Side-chain changes in a minibinder against a bacterial GIY-YIG nuclease family protein

A tryptophan on a helix of this bacterial GIY-YIG nuclease family protein marks the binding site, which takes in neighboring aromatic side chains and an adjacent stretch of strand. The starting minibinder, 81 residues long, faces it with its second and third helices.

Target sequence: MSAYIYCLYSTGNGVPRYVGLTDEKVSYRFKQHITAALEKEPGAVYDWIRDAWRQGCDVAVFILQEGIMPNDYAMFEQYWIDQFADLLNVLDNRDGKSNSTIAKQVINAIQAQLKLGRRAVPRDTT

Starting binder sequence: SEEEIEARYREREREIREIPGLPPEKRENFLRTLRRIAENYKRRLRENGEVDFESLDRSLRQVVRAAKSLVRFLAFLAAQQ

Here is the predicted structure of the unmutated complex.
Amino acid sequence: MSAYIYCLYSTGNGVPRYVGLTDEKVSYRFKQHITAALEKEPGAVYDWIRDAWRQGCDVAVFILQEGIMPNDYAMFEQYWIDQFADLLNVLDNRDGKSNSTIAKQVINAIQAQLKLGRRAVPRDTT
Amino acid sequence: SEEEIEARYREREREIREIPGLPPEKRENFLRTLRRIAENYKRRLRENGEVDFESLDRSLRQVVRAAKSLVRFLAFLAAQQ
């Protein structure tokens, strides 16, 4: 199943703060992020989205890559994470203590795979 | 062979170097990723005696696509002014 990589960025400064991977429509995943922020879910990404709204800005999505096959998911997701300096994906990992970029890559890839499986199960009776 | 893997790497390297508007530091990051893919496939060839060239080509082309996508994203952001 091929996938997309996308980023979320603030319209106020154009700085990407989150990179995601999904085999769903990117617009659906974007709406999930926005809904979670509106429903006051805790989390650094959702706090950032709410902060952008408080500043009078918006959060937008840009598709970075498509057609990525499962064997390449982790490599390309981590590649894009490494390209942007201030991503909140890192805060999902470990407190910034260090490195464990490999561990962050694995955690992010596992989370993306779990979301792909969860989507297939909740939306589809396949 | 490893020579065929290297030739495919060199072709994609040339494509990346020809992308207009790609910042030099980002270009070098893409080239490092391209090299890592090529070396992983060379290692697999040495260990297993064969390699899936279609998979290699797909992964290398995805690096080129990623580099073009970065330029498109930067241009898109500049147009948001």
């Amino acid at each position: 199943m091929s996938a997309y990589i996308y980023c979320l960025y603030s319209t106020g400064n154009g700085v990407p703060r989150y990179v995601g991977l999904t085999d769903e429509k990117v617009s659906y995943r974007f709406k999930q992020h926005i809904t979670a922020a509106l429903e006051k879910e805790p989390g650094a990404v959702y706090d950032w989205i709410r902060d952008a709204w408080r500043q009078g800005c918006d959060v937008a999505v840009f598709i970075l890559q498509e057609g990525i096959m499962p064997n390449d998911y982790a490599m390309f997701e981590q590649y894009w994470i490494d390209q942007f300096a201030d991503l909140l994906n890192v805060l999902d990992n470990r407190d910034g203590k260090s490195n464990s970029t490999i561990a962050k890559q694995v955690i992010n890839a596992i989370q993306a795979q779990l979301k792909l499986g969860r989507r297939a199960v909740p939306r589809d009776t396949t | 062979s490893e020579e065929e893997i290297e030739a495919r790497y060199r072709e994609r390297e040339r494509e990346i170097r020809e992308i207009p508007g790609l910042p030099p530091e980002k270009r070098e990051n893409f080239l490092r990723t391209l090299r890592r893919i090529a070396e992983n496939y060379k290692r697999r060839l040495r260990e297993n005696g064969e390699v899936d060239f279609e998979s290699l080509d797909r992964s290398l082309r995805q690096v080129v696509r990623a580099a073009k996508s970065l330029v498109r994203f930067l241009a898109f952001l500049a147009a948001q002014q």

All structures and outcomes here are computed predictions, assessed at the interface, and none is measured. Each design is made from, and compared with, the best one so far, called the template.

1. The first design changes serine 59 to threonine and phenylalanine 73 to isoleucine, both in the binder's third helix. Ser59 hydrogen-bonds to target Asp72, while Phe73 nestles among target Cys7, Tyr9, Pro16, Phe62 and Phe84. The pair is predicted to strongly disfavor binding. No reliable bound arrangement emerges. A short, branched isoleucine may fill the ring's place poorly, but this design cannot separate the two changes. The starting binder remains the template.

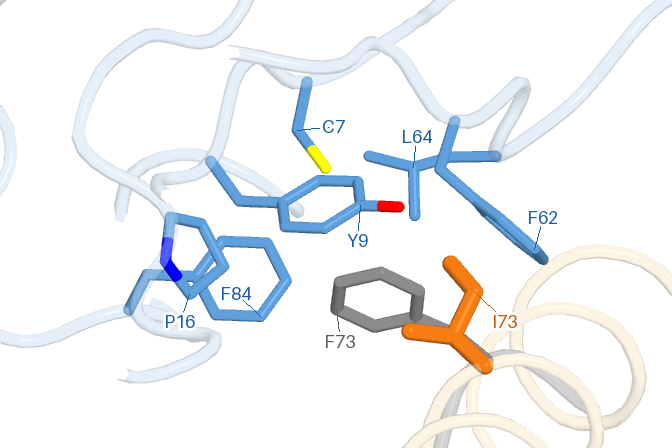
Phenylalanine 73 to isoleucine is overlaid on the template's pose, with the old side chain gray, the new one orange, and target residues including Tyr9, Phe62 and Phe84 blue. Only one of the repeated predictions is pictured each time, with dashes for its possible hydrogen bonds; a bond that most other predictions lack is treated as absent in the text.

2. Next comes glutamine 62 to methionine in the third helix. The glutamine hydrogen-bonds to target Gln65 and the backbone of Glu66 and Gly67, and rests against target Phe76. The variant is expected to lose much of its affinity, and it cannot be placed on the target with confidence. Methionine has similar reach but no amide, so lost side-chain hydrogen bonds are the likely cause.

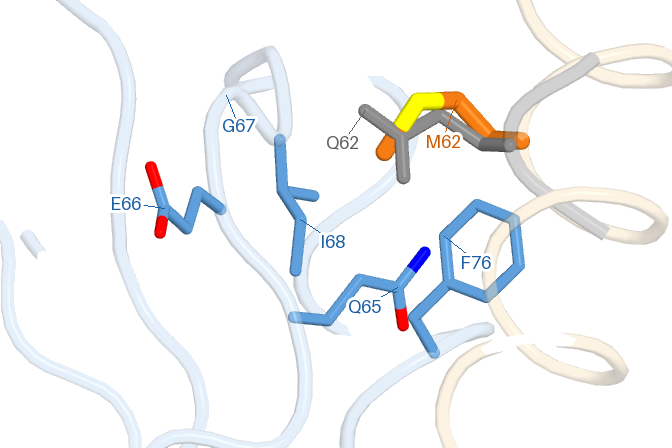
Glutamine 62 to methionine is shown beside target Gln65, Glu66, Gly67 and Phe76.

3. In the second helix, this design changes lysine 26 to leucine and phenylalanine 30 to tyrosine. Lys26 hydrogen-bonds to the backbone of target Gln83, and Phe30 lies against target Tyr79. Carrying both, the binder is predicted to bind like the template, which stays in place. The binder shifts, both new residues only graze Gln83, and binder Leu74 meets target Ile110, perhaps offsetting what is lost.

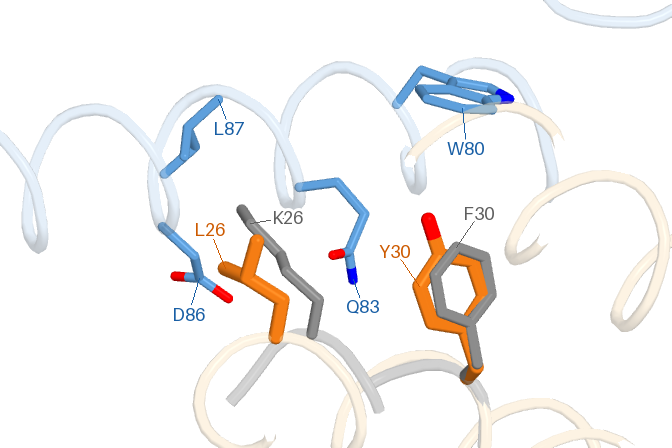
Lysine 26 to leucine and phenylalanine 30 to tyrosine appear near target Trp80 and Gln83, with the old binder overlaid on the new pose.

4. Changing serine 69 to arginine replaces a small third-helix residue that hydrogen-bonds to the backbone of target Leu64. In the prediction, this heavily disfavors binding. The binder's position becomes uncertain. Serine sits close to the target strand, and there is probably too little room there for a long, charged side chain.

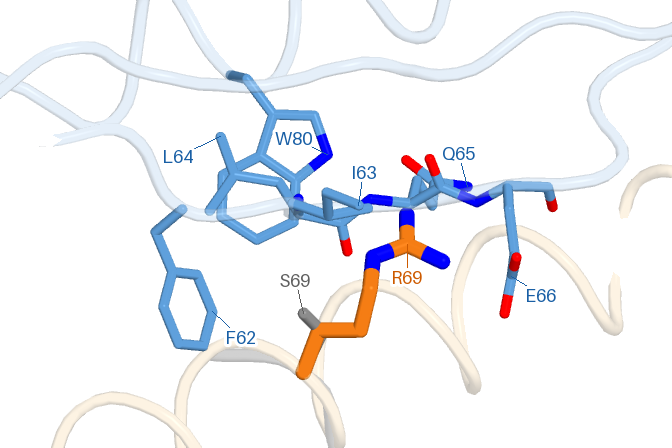
Serine 69 to arginine is overlaid on the template's pose near target Leu64, Gln65 and Trp80.

5. This design combines leucine 70 to lysine with leucine 77 to phenylalanine in the third helix. Leu70 contacts target Trp80, and Leu77 contacts target Tyr9 and Gly14. The variant is predicted to suffer a large loss of affinity, with no trustworthy placement on the target. Burying a charge beside the tryptophan could be costly, as could crowding by the new ring, and this result alone cannot tell which.

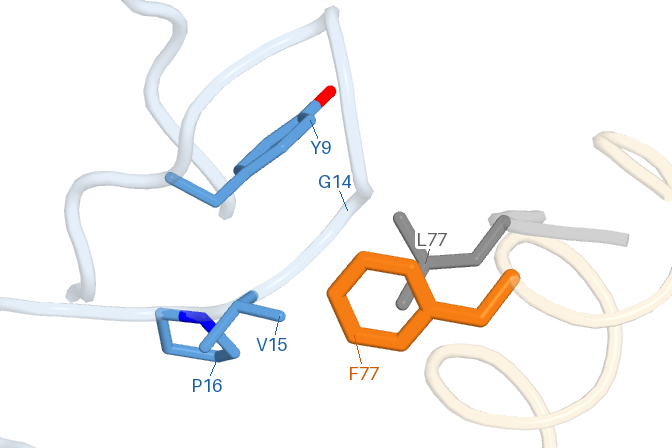
Leucine 77 to phenylalanine is overlaid on the template's pose near target Tyr9, Gly14 and Pro16.

6. Here the change is serine 59 to tryptophan, at the binder position that hydrogen-bonds to target Asp72. With it, the binder is modelled to bind far worse than the template and finds no dependable pose. The bulky indole probably cannot fit where a small hydroxyl reaches the aspartate.

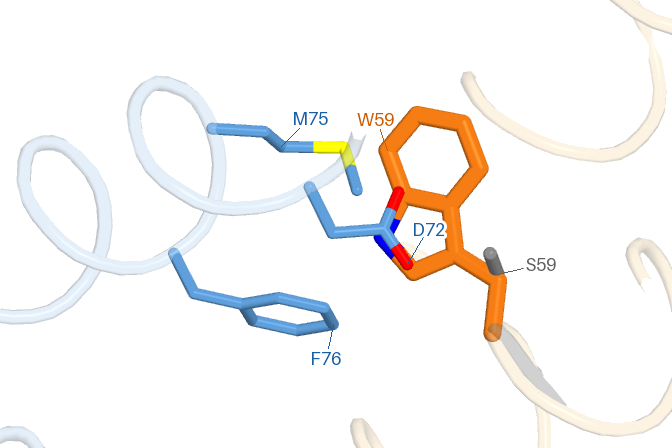
Serine 59 to tryptophan is overlaid on the template's pose beside target Asp72, Met75 and Phe76.

7. The change of alanine 66 to proline falls within the third helix, where the alanine tucks against target Gln65 and Trp80. It is computed to strongly disfavor binding, and the resulting complex is too uncertain to read contacts from. Proline lacks the backbone hydrogen that a helix relies on, so it probably distorts the segment carrying most of the interface.

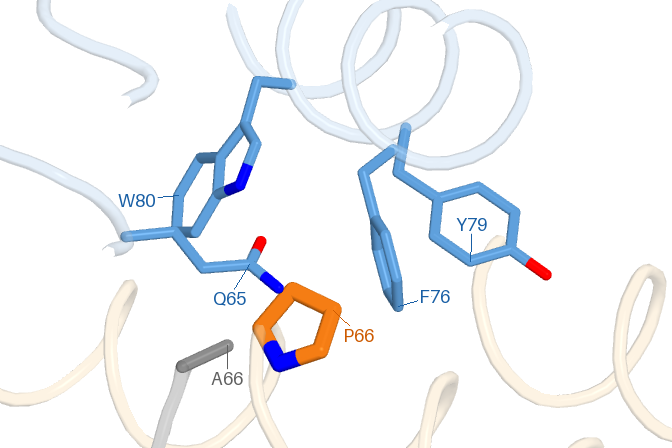
Alanine 66 to proline is shown with target Gln65, Phe76, Tyr79 and Trp80.

8. This design changes glutamine 62 to threonine and arginine 72 to phenylalanine. Binder Gln62 hydrogen-bonds along target Gln65 to Gly67, while Arg72, further along the same helix, leans on target Phe62 and bonds to the backbone of target Ile63. The variant is expected to lose a great deal of affinity, and no convincing pose is found. Both changes remove groups that grip the target backbone, so either could be responsible.

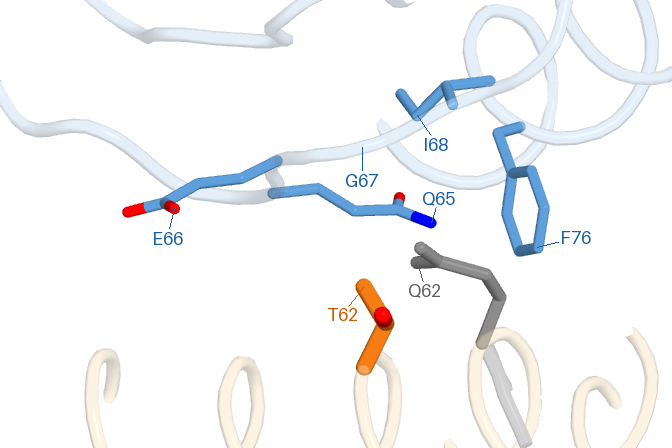
Glutamine 62 to threonine is shown facing target Gln65, Glu66, Gly67 and Phe76.

9. Near the binder's C-terminus, glutamine 80 to arginine alters a residue that only brushes target Tyr9. Carrying it, the binder is predicted to bind about as well as the template, and the change is not kept. The arginine skims target Tyr9 and Thr11, while binder Leu77 loses its contact with Tyr9. This position seems too peripheral to matter much.

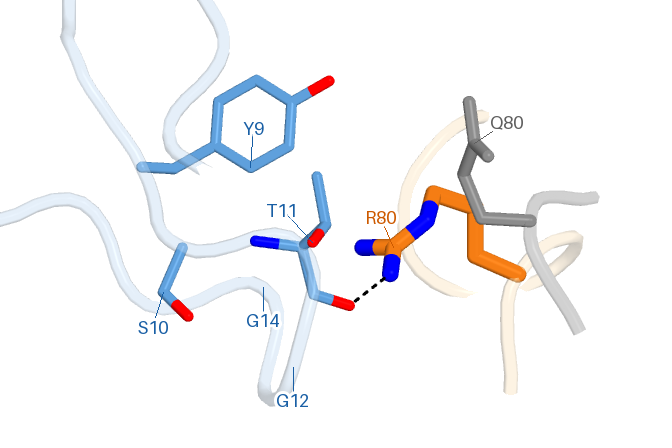
Glutamine 80 to arginine is shown near target Tyr9, Ser10 and Thr11.

10. Changing glutamine 62 to asparagine shortens by one carbon the binder side chain that bonds to target Gln65, Glu66 and Gly67. This is predicted to disfavor binding, and the binder cannot be located reliably. The amide is still present, which suggests that it must also reach far enough to meet the target strand.

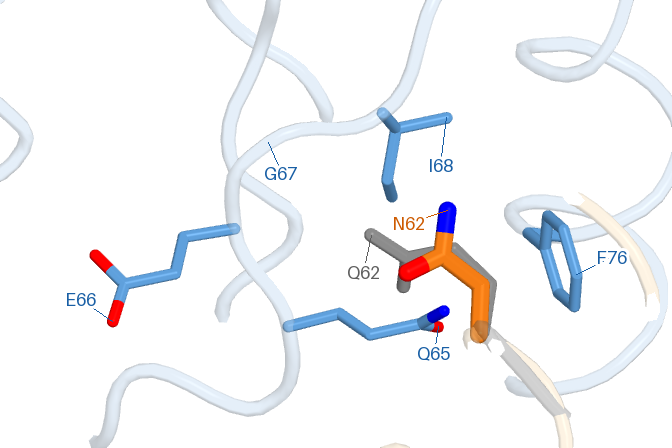
Glutamine 62 to asparagine is overlaid on the template's pose beside target Gln65, Glu66 and Gly67.

11. This design pairs lysine 26 to tyrosine with serine 59 to threonine. The old residues hydrogen-bond to the backbone of target Gln83 and to target Asp72, respectively. The variant is expected to roughly keep the template's affinity and is not adopted. In a shifted pose, Tyr26 meets target Leu116, Thr59 both bonds to and presses against Asp72, and binder Leu77 leaves target Tyr9. Threonine can apparently do serine's job, which casts suspicion on the isoleucine in design 1 without isolating it.

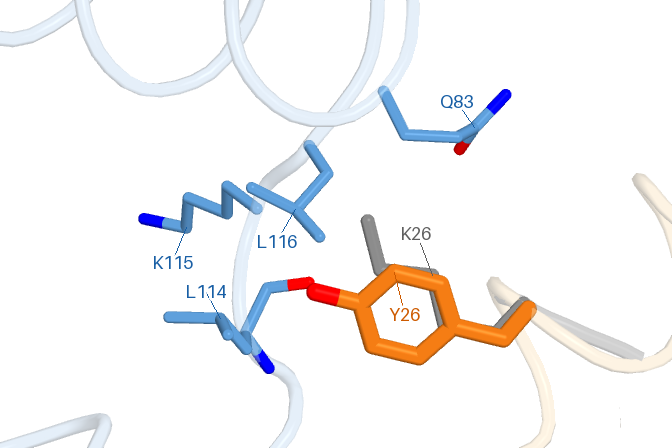
Lysine 26 to tyrosine appears near target Gln83 and Leu116, with the old binder overlaid on the new pose.

12. Now leucine 77 to phenylalanine is made alone, where the binder touches target Tyr9 and Gly14. With this change, the binder is computed to bind like the template, which is retained. The ring keeps both contacts, so either hydrophobic residue seems to serve. The loss in design 5 therefore probably comes from Lys70, alone or in combination.

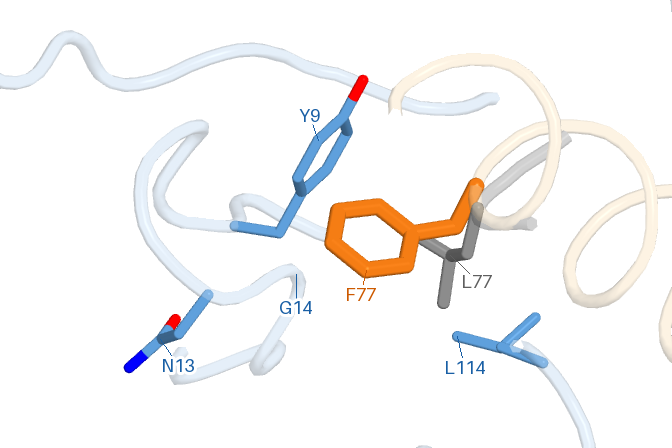
Leucine 77 to phenylalanine appears beside target Tyr9 and Gly14, with the old binder overlaid on the new pose.

13. The change of glutamine 62 to leucine returns to the binder residue that bonds to the target strand and lies on target Phe76. It disfavors binding in the prediction, leaving no well-defined pose. Leucine could in principle cover the aromatic ring but, like methionine, it cannot reproduce the amide's hydrogen bonds, which likely explains the loss.

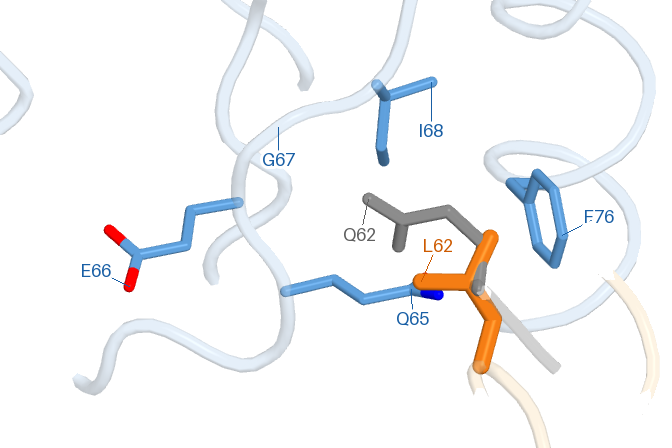
Glutamine 62 to leucine is shown with target Gln65, Glu66, Gly67 and Phe76.

14. Next is phenylalanine 73 to methionine, replacing the binder ring held among target Cys7, Tyr9, Pro16, Phe62 and Phe84. The variant is predicted to keep about the same affinity, so the template stands. Methionine retains only the contacts with Phe62 and Phe84. A flexible, unbranched hydrophobic chain that covers these rings appears to be enough.

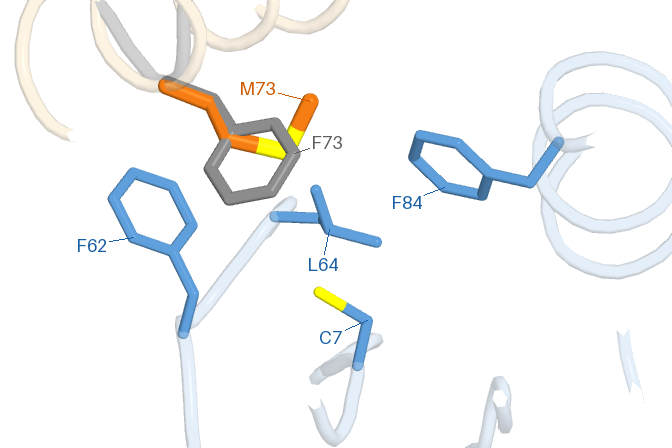
Phenylalanine 73 to methionine appears among target Cys7, Phe62, Leu64 and Phe84, with the old binder overlaid on the new pose.

15. Changing phenylalanine 73 to tyrosine adds a hydroxyl to the same binder ring, in the pocket around target Phe62 and Phe84. Carrying it, the binder is expected to bind far worse than the template. No credible pose remains to inspect, but the largely nonpolar pocket may offer the hydroxyl neither space nor a hydrogen-bond partner.

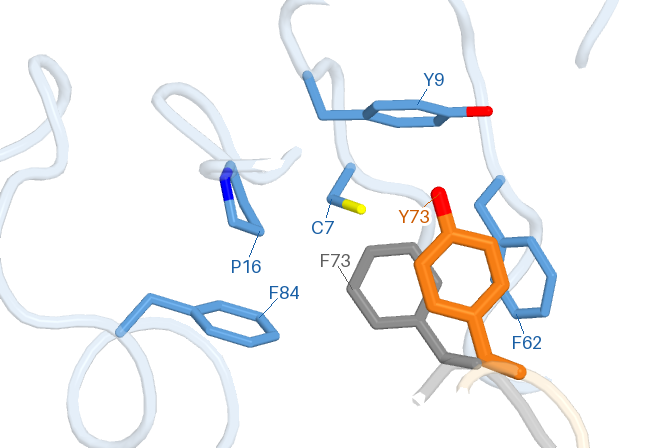
Phenylalanine 73 to tyrosine is overlaid on the template's pose among target Cys7, Tyr9, Pro16, Phe62 and Phe84.

16. This design changes valine 63 to alanine in the third helix, where the valine presses on target Phe76. The change is predicted to strongly favor binding, and this design becomes the template. Alanine touches the same ring, so the contacts do not explain the gain. It may let the helix sit more comfortably against the target, and it generally stabilizes helices better than valine does.

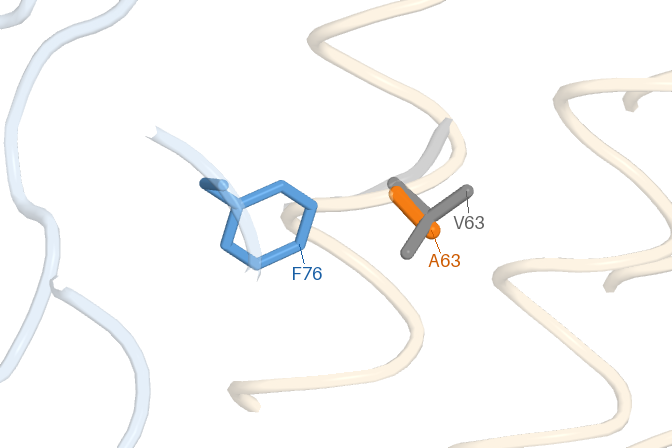
Valine 63 to alanine appears beside target Phe76, with the old binder overlaid on the new pose.

17. With Ala63 in place, this design adds glutamate 11 to arginine in the first helix and phenylalanine 30 to alanine in the second. Glu11 has no lasting contact with the target, and Phe30 rests on target Tyr79. The variant is expected to gain a great deal of affinity, and both changes enter the template. Arg11 makes no stable contact either, and Ala30 hardly reaches Tyr79. Binder Ala66 now meets Tyr79 and binder Leu70 meets target Gln83 and Phe84, while binder Lys26 loses its bond to Gln83. Removing the ring may let the third helix settle closer, though a contribution from the charge reversal cannot be excluded.

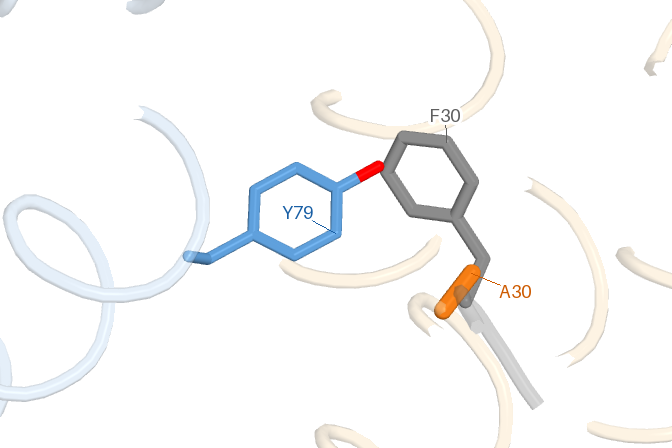
Phenylalanine 30 to alanine is shown next to target Tyr79.

18. This design changes phenylalanine 73 to tryptophan and phenylalanine 76 to tyrosine in the binder's third helix. In the template, Phe73 touches target Cys7, Tyr9, Pro16, Phe62, Leu64 and Phe84, and binder Phe76 lies against Tyr9 and Phe62. Carrying both, the binder is predicted to bind worse, and neither is kept. Tyr76 adds a hydrogen bond to Tyr9, but Trp73 misses Leu64, and binder Leu70 and Leu77 lose target Phe84 and Tyr9, respectively. The larger side chains may loosen nearby packing, though their effects cannot be separated.

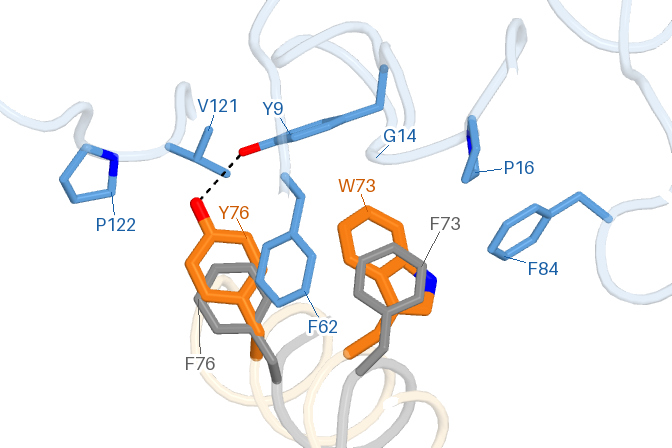
Phenylalanine 73 to tryptophan and phenylalanine 76 to tyrosine are shown with target Tyr9, Pro16, Phe62 and Phe84.

The best overall is design 17, which carries glutamate 11 to arginine, phenylalanine 30 to alanine and valine 63 to alanine. It is predicted to bind far better than the starting binder, and its interface is modelled with confidence.

Final binder sequence: SEEEIEARYRRREREIREIPGLPPEKRENALRTLRRIAENYKRRLRENGEVDFESLDRSLRQAVRAAKSLVRFLAFLAAQQ

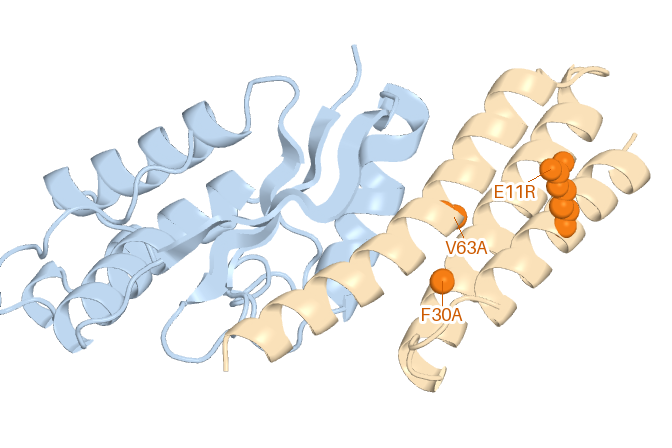
The whole final complex shows the target in pale blue and the binder in pale orange, with side chains that differ from the start as orange spheres.

Against this target, the predictions favor a third helix that combines closely fitted hydrogen bonds with hydrophobic packing. On the polar side, they favor glutamine at binder position 62 for target Gln65 to Gly67, serine at 69 for the backbone of target Leu64, and a small hydroxyl-bearing residue at 59 for target Asp72. On the nonpolar side, they favor leucine at 70 against target Trp80 and phenylalanine at 73 between target Phe62 and Phe84, with methionine tolerated there. Binder Phe76 and a leucine or phenylalanine at 77 cover target Tyr9.

Facing target Phe76, Tyr79 and Trp80, small residues are favored: alanine at binder positions 63 and 66, and possibly at 30, where it is tested only alongside Arg11. The second helix lends support through Thr33, Arg36 and Ile37 on target Met75, and through Asn29 and Lys26 on target Gln83, although the Lys26 bond comes and goes between models of the final design.

The predictions argue against shortening binder Gln62 or making it nonpolar, placing bulky residues at 59 or 69, and putting proline at 66 or tyrosine at 73. On the weaker evidence of paired changes, they also discourage lysine at 70 and isoleucine or tryptophan at 73.